Designing a minibinder against rice cysteine-rich receptor-like protein kinase 6

The target is a Gnk2-homologous domain of cysteine-rich receptor-like protein kinase 6 from Oryza sativa subsp. japonica.

Target sequence: WVLCGPYPPSGNYSKNGTYQVNLDLLSTTLPKNTSSSPAMYATGTVGDVPDKVYGLALCRGDANASACERCVAAALRDAPRRCPLVKDVLVFYDLCQLRYSNRDF

Starting binder: MKIIKEPDGSAVISIPDKEVFILRQGEGAPPAFKILAVDKKGNKTLKEANSAEEAIKIALELLQ

The two are predicted to dock like this:
């Protein structure tokens, strides 16, 4: 379940722009960082204002590391598909939650 | 204050300088919940609850 721009104003980014690059970089690390954390959550930031991406992921404590990693990776893959070019996104999946935004939270 | 809730009791609660994430921990009964509060200073607090009502109460206390 995906929410686009839950906190207006959210703004949009350009395809292949700097925000997109930063989001892709976040997507390479956040799934593993979350699943390898003892508390099954992680935060990350990529880039600098005005293109800075703040991310957070949280997995269920009863998920194993592999399931957590897959859930967070899927959320990071699905969010841009469901919310094209939207900077501020929230994803609620059964095993994990994902939040990314251009604003610190 | 903004509140986004799911039917399973999972939620996100936001104020200008804090967010609290509530995630249901499995399909069991009674349901268990993880509550994660984060603030702009980088402080993180993790709590657990045994009902959706308790999870909300804890979340609101963490937002104070």
């Amino acid at each position: 379940w995906v929410l686009c721009g839950p906190y207006p104003p959210s703004g949009n980014y350009s395809k292949n722009g700097t925000y997109q690059v930063n989001l892709d970089l976040l997507s390479t690390t956040l799934p593993k960082n979350t699943s390898s954390s003892p508390a099954m959550y992680a935060t990350g930031t990529v880039g600098d204002v005005p293109d800075k991406v703040y991310g957070l992921a949280l997995c269920r404590g009863d998920a194993n590391a592999s399931a957590c990693e897959r859930c967070v990776a899927a959320a990071l893959r699905d969010a841009p598909r469901r919310c094209p070019l939207v900077k501020d996104v929230l994803v609620f999946y059964d095993l994990c939650q994902l939040r990314y935004s251009n604003r610190d939270f | 204050m903004k509140i986004i809730k799911e039917p399973d009791g999972s939620a996100v609660i936001s104020i200008p300088d804090k967010e609290v994430f509530i995630l249901r921990q499995g399909e069991g009964a009674p349901p268990a919940f993880k509550i994660l509060a984060v603030d702009k200073k980088g402080n993180k607090t993790l709590k657990e609850a045994n009902s959706a009502e308790e999870a909300i109460k804890i979340a609101l206390e963490l937002l104070q």

Every structure and binding outcome here comes from computation, not measurement.

1. The starting binder is the first parent, the design to beat. On its strand 3, Phe21 touches target Leu56, Arg99 and Phe105, and Leu23 touches target Leu58, Cys59, Arg60 and Gln97. Does Phe21Ile + Leu23Ala make a better or a worse binder? Result: A worse one, by prediction, with no reliable bound structure. The smaller side chains probably leave hydrophobic surface uncovered.

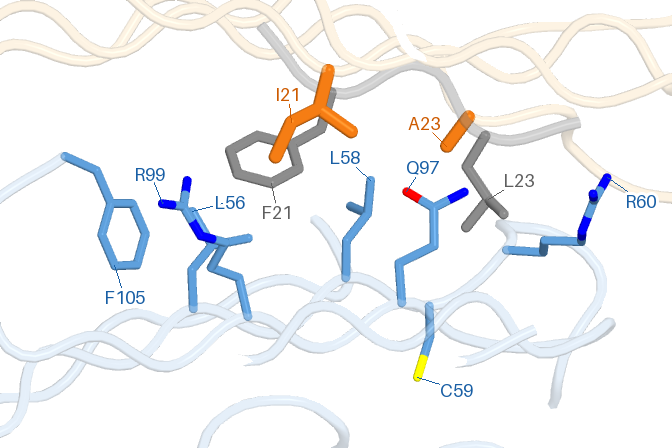
Phe21Ile + Leu23Ala near target Leu56, Leu58 and Arg99, with old side chains gray, new ones orange and target residues blue. Throughout, dashed lines are the polar contacts of just the one model drawn; some don't hold up in repeat predictions, and the text doesn't count them.

2. Binder Lys34, on strand 4, hydrogen-bonds to the backbone of target Ala39 and Cys59 and rests against Leu58. Does Lys34Gln leave binding intact? Result: No, it impairs predicted binding, and the binder's placement becomes uncertain. Those backbone carbonyls may prefer a longer, positively charged donor.

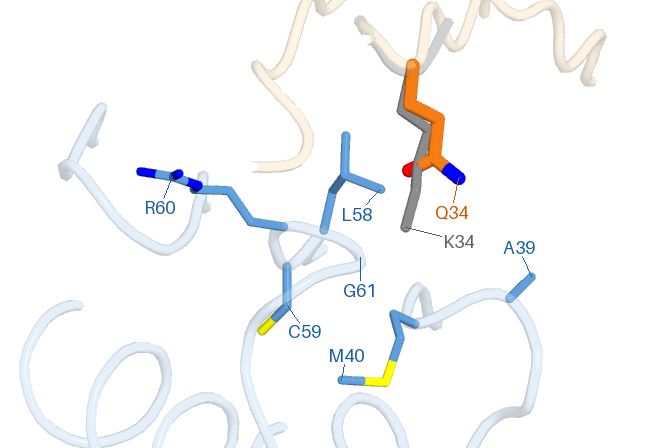
Lys34Gln beside target Ala39, Leu58 and Cys59.

3. Binder Lys34 bridges target Ala39 and Cys59, while Lys57, on the binder's helix, has no steady contact. Will the target be bound less tightly after Lys34Arg + Lys57Glu? Result: No, more tightly in the model, and this variant becomes the parent. Arg34 keeps both backbone bonds and lies against target Arg60 and Gly61, while binder Gly26 gains a backbone hydrogen bond to target Asp62. Arginine's broad charged tip may suit this site, although neither replacement is tested alone.

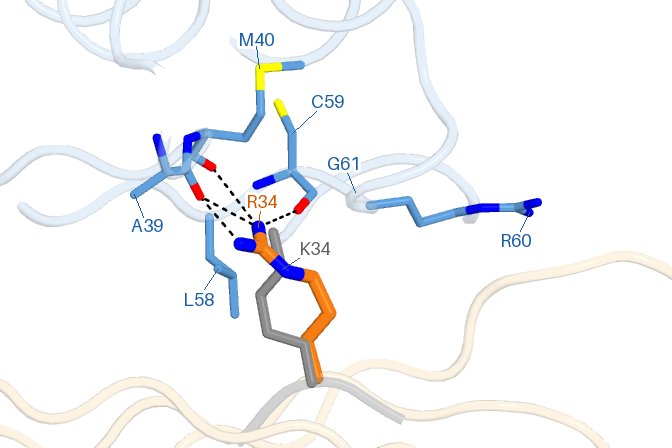
Lys34Arg with target Ala39, Cys59, Arg60 and Gly61.

4. Binder Ile22, on strand 3, makes a backbone hydrogen bond to target Gln97. In which direction does Ile22Leu push binding? Result: Nowhere; predicted binding stays about level, and the parent stands. Leu22 keeps the bond, which presumably depends little on the side chain.

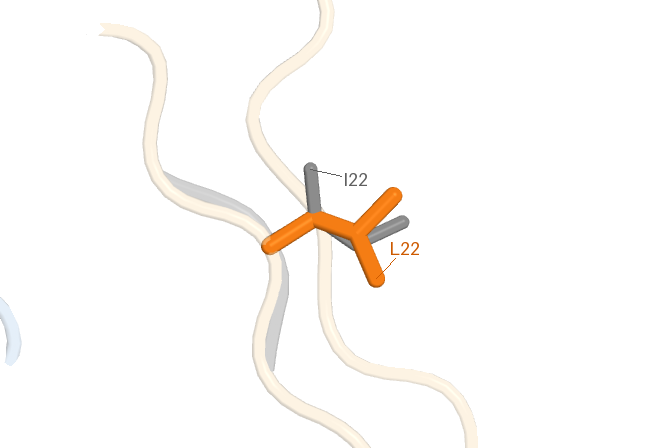
Ile22Leu in the binder.

5. The backbone of binder loop residue Gly26 bonds to target Asp62, and binder Arg34 bonds to target Ala39 and Cys59. Does Gly26Arg + Arg34Phe bring a gain in affinity? Result: No, it sharply reduces predicted affinity, and no dependable complex emerges. Phenylalanine cannot donate arginine's hydrogen bonds, a plausible cause, though Arg26 may contribute.

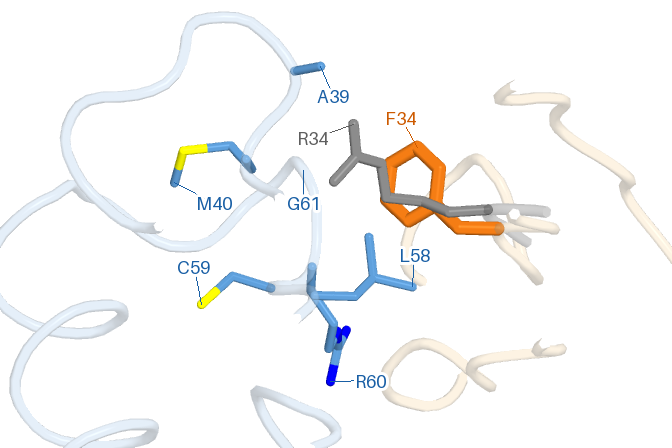
Arg34Phe near target Ala39, Cys59 and Gly61.

6. Binder Asp8 sits in a loop with no lasting target contact. Is the interaction likely to be reinforced by Asp8Asn? Result: Yes, slightly, by prediction, and the replacement is carried forward. Asn8 makes no steady contact either. Removing a negative charge near target Asp94 might help, but direct contacts do not explain the gain.

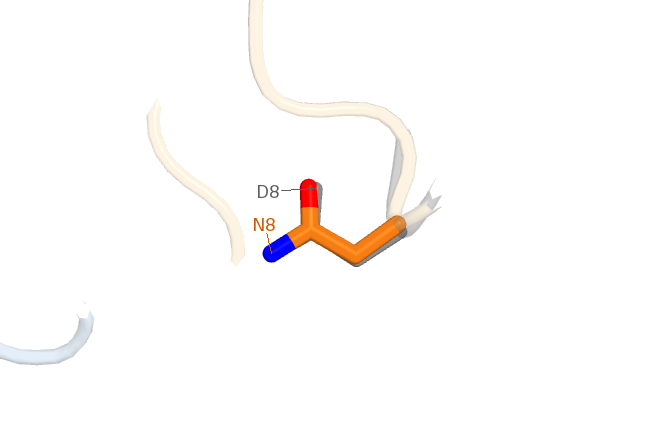
Asp8Asn in the binder.

7. Binder Ser14, on strand 2, hydrogen-bonds to target Tyr7. Binder Gln25, in a loop, leans on target Arg60 and bonds to the Gly61 backbone. Is the binder better or worse with Ser14Trp + Gln25Arg? Result: Far worse, as computed, with no trustworthy placement. Tryptophan may crowd target Tyr7, or arginine may be repelled by target Arg60.

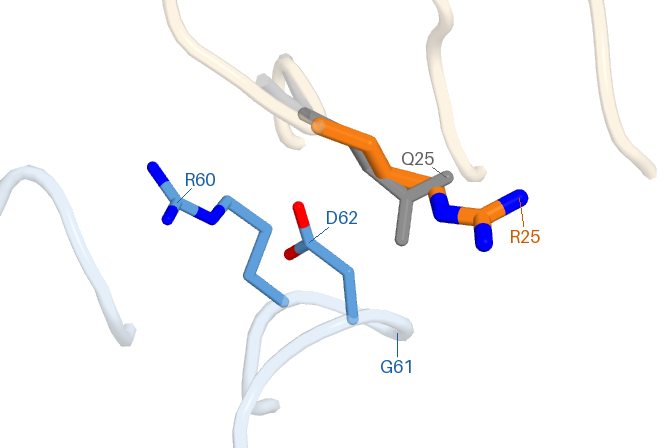
Gln25Arg beside target Arg60, Gly61 and Asp62.

8. Binder Lys2, on strand 1, touches target Tyr7, and binder Lys44, on strand 5, touches target Tyr41 and Thr43. Does Lys2Trp + Lys44Leu leave binding intact? Result: No, modelled binding suffers. Both positions keep their partners, and Trp2 adds target Pro8. However, binder Ser14 loses its bond to target Tyr7 and binder Gln25 slips off target Arg60, losses that may outweigh the added contacts.

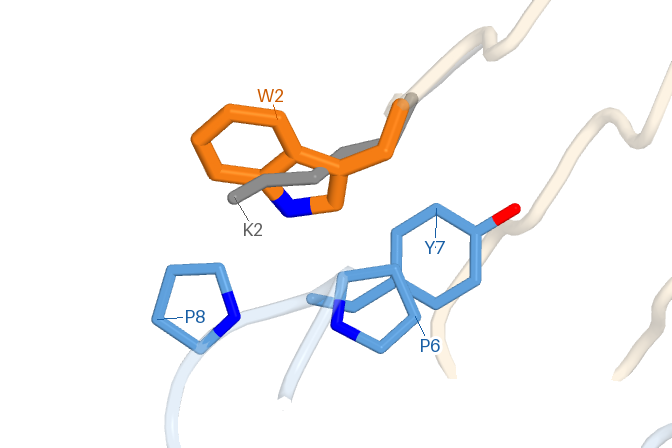
Lys2Trp with target Pro6, Tyr7 and Pro8.

9. In a binder loop, Ala29 grazes target Asp62, and its neighbor Pro30 has no steady contact. Will the target be held less tightly after Ala29Ser + Pro30Lys? Result: No, more tightly by prediction, and both replacements enter the parent. Neither adds a contact, and binder Arg34 stops touching target Arg60, so the contacts leave the improvement unexplained.

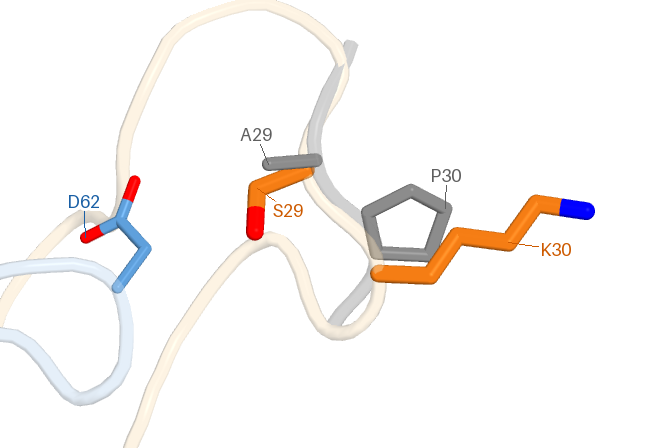
Ala29Ser + Pro30Lys near target Asp62.

10. Binder Lys5, on strand 1, brushes target Trp1, while binder Gln25 engages target Arg60 and Gly61. Which way does Lys5Phe + Gln25Lys push binding? Result: Steeply downward in the prediction. Phe5 remains peripheral, Lys25 loses glutamine's hydrogen bond and close packing, and binder Gly26, Leu36 and Val38 also lose contacts. A positive charge beside target Arg60 is a likely problem, though it is not isolated here.

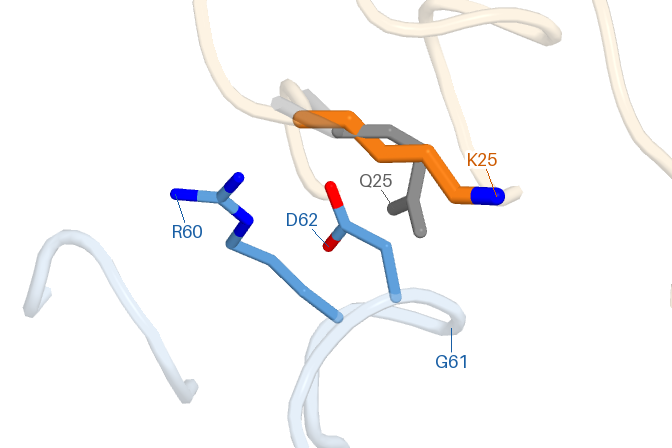
Gln25Lys beside target Arg60, Gly61 and Asp62.

11. Binder Leu23 nestles among target Leu58, Cys59, Arg60 and Gln97. Is Leu23Trp a gain-of-affinity replacement? Result: No, it greatly reduces computed affinity. Trp23 additionally reaches target Leu95 and Cys96, but binder Ile4 leaves target Leu90 and Phe92, and binder Gly26 loses its backbone bond. The large ring seems to shift the binder out of position.

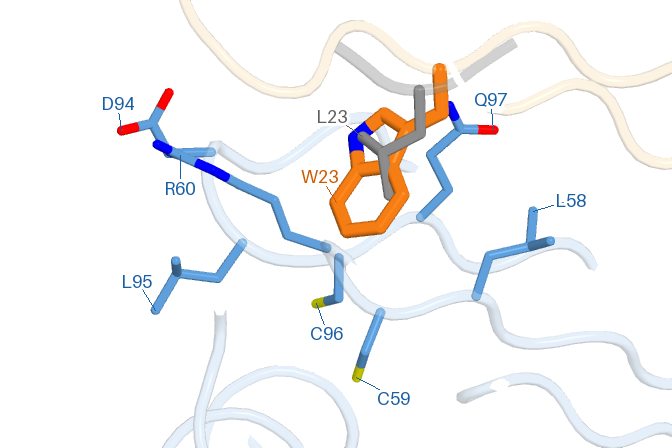
Leu23Trp among target Leu58, Arg60, Leu95 and Gln97.

12. Binder Arg34 bonds to the backbone of target Ala39 and Cys59 and touches Gly61. Is Arg34Ser likely to reinforce the interaction? Result: No, it is predicted to undermine it severely, leaving no reliable bound arrangement. Serine is probably too short to span the carbonyls and, like glutamine, lacks a positive charge.

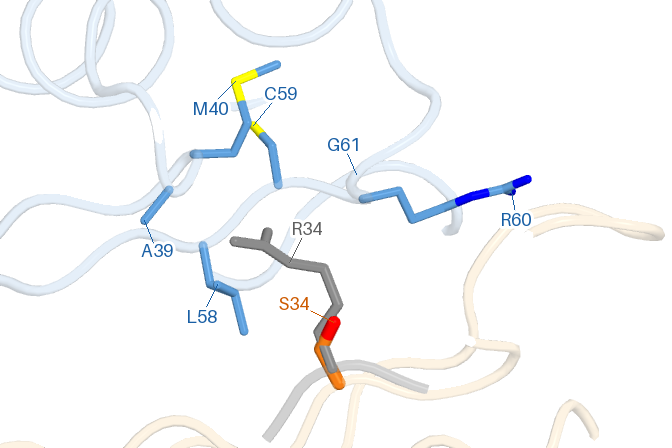
Arg34Ser near target Ala39, Cys59 and Gly61.

13. Binder Ser14 bonds to target Tyr7, and binder Gln25 meets target Arg60 and Gly61. Does Ser14Phe + Gln25His give a better or a worse binder? Result: Neither; it is predicted to stay comparable and is not kept. Phe14 touches target Pro6, Tyr7 and Arg99, while His25 preserves glutamine's contacts and adds target Asp62. Packing lost at binder Ile4 and Phe21 may offset these additions.

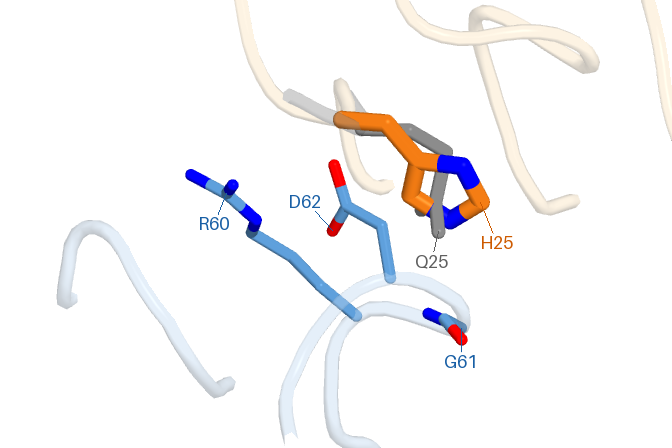
Gln25His with target Arg60, Gly61 and Asp62.

14. Binder Gly26 bonds to target Asp62 through its backbone. Does Gly26Lys leave binding intact? Result: Yes, predicted binding is essentially untouched, and the parent keeps glycine. Lys26 retains the bond and lies against target Arg60 and Asp62, suggesting that the backbone matters most here.

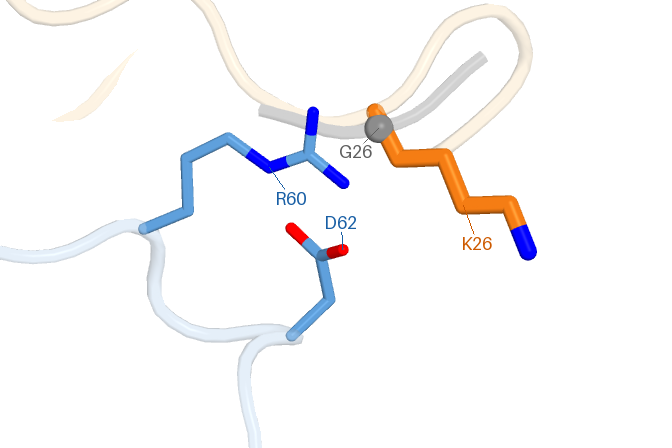
Gly26Lys beside target Arg60 and Asp62.

15. Binder Ile13, on strand 2, has no steady target contact, whereas binder Phe21 covers target Leu56, Arg99 and Phe105. Will the target be bound less tightly after Ile13Gly + Phe21Ile? Result: Yes, far less tightly in the model. Ile21 trades target Arg99 and Phe105 for Leu58 and Gln97, and Gly13 only skims target Tyr7. Losing the ring, loosening the strand with glycine, or both could be responsible.

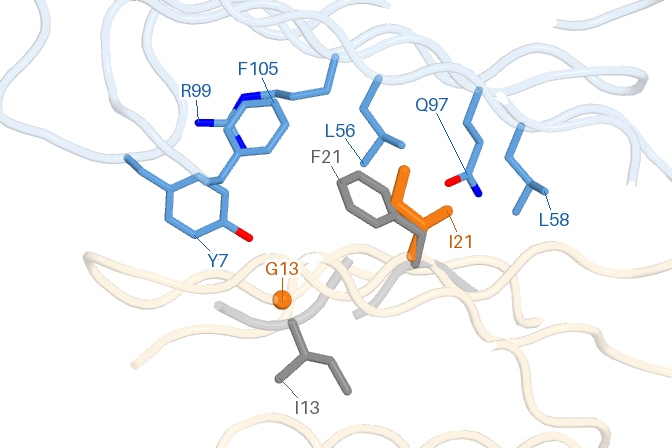
Ile13Gly + Phe21Ile with target Tyr7, Leu56, Arg99 and Phe105.

16. Binder Val12, on strand 2, sits against target Leu90 and Phe92, and binder Arg34 bridges target Ala39 and Cys59. Where does Val12Trp + Arg34Phe push binding? Result: Far downward by prediction, with no convincing complex. Phe34 again removes the hydrogen-bond donor, and tryptophan may overfill valine's space; their shares cannot be separated.

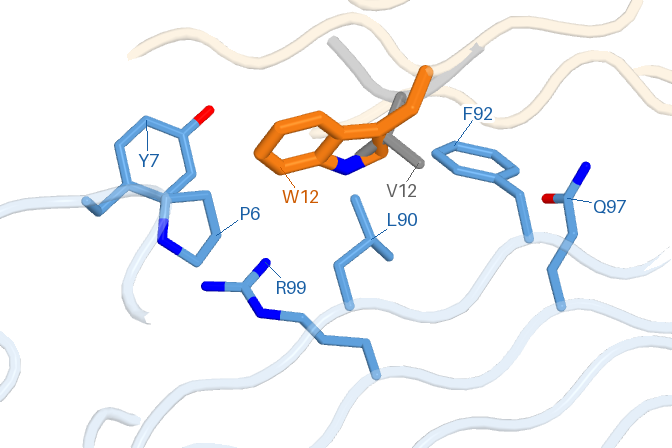
Val12Trp near target Tyr7, Leu90 and Phe92.

17. Binder Gln25 lies along target Arg60 and bonds to the Gly61 backbone. Is Gln25Asn a gain-of-affinity replacement? Result: No, it reduces predicted affinity. Asn25 keeps the hydrogen bond but loses the packing against target Arg60, probably because it is one methylene shorter.

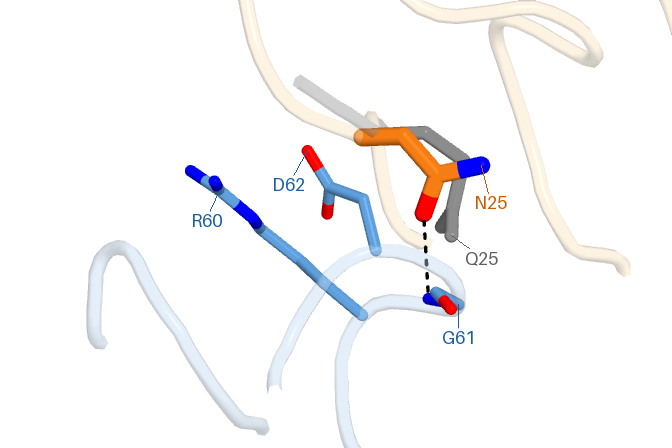
Gln25Asn beside target Arg60, Gly61 and Asp62.

The best design is variant 9, carrying Asp8Asn + Ala29Ser + Pro30Lys + Lys34Arg + Lys57Glu. It is predicted to bind far better than the starting binder, with moderate confidence in its modelled interface.

Final binder: MKIIKEPNGSAVISIPDKEVFILRQGEGSKPAFRILAVDKKGNKTLKEANSAEEAIEIALELLQ

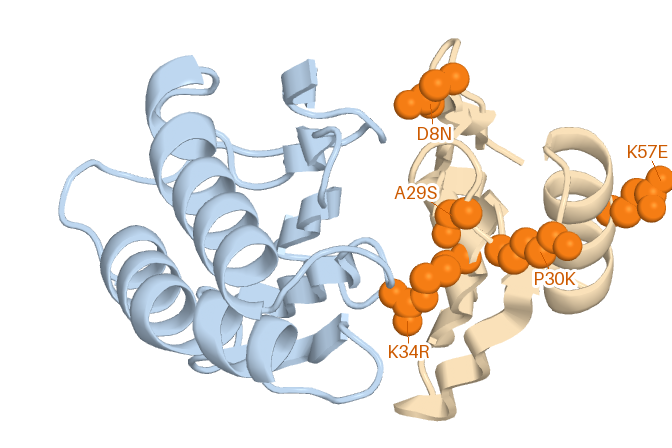
The final complex, with the target pale blue, the binder pale orange and side chains that differ from the start as orange spheres.

The predictions favor a long, positive hydrogen-bond donor at binder position 34, arginine in the best design, to reach the backbone of target Ala39 and Cys59. Position 25 suits glutamine, or possibly histidine, which both lie against target Arg60 and bond to Gly61. The binder's Leu23 and Phe21 supply medium aliphatic and aromatic packing, flanked by Ile4 and Val12 on target Leu90 and Phe92, and by binder Leu36 and Val38 around target Leu56. Binder Glu19 pairs with target Arg99, while binder positions 22 and 26 bond through their backbones and tolerate leucine and lysine, respectively.

The predictions disfavor uncharged residues at binder position 34, tryptophan at 23 and asparagine at 25. Less certainly, since these come only in paired replacements, they also disfavor a positive charge at 25, smaller side chains at 21 and 23, and tryptophan at 2, 12 or 14.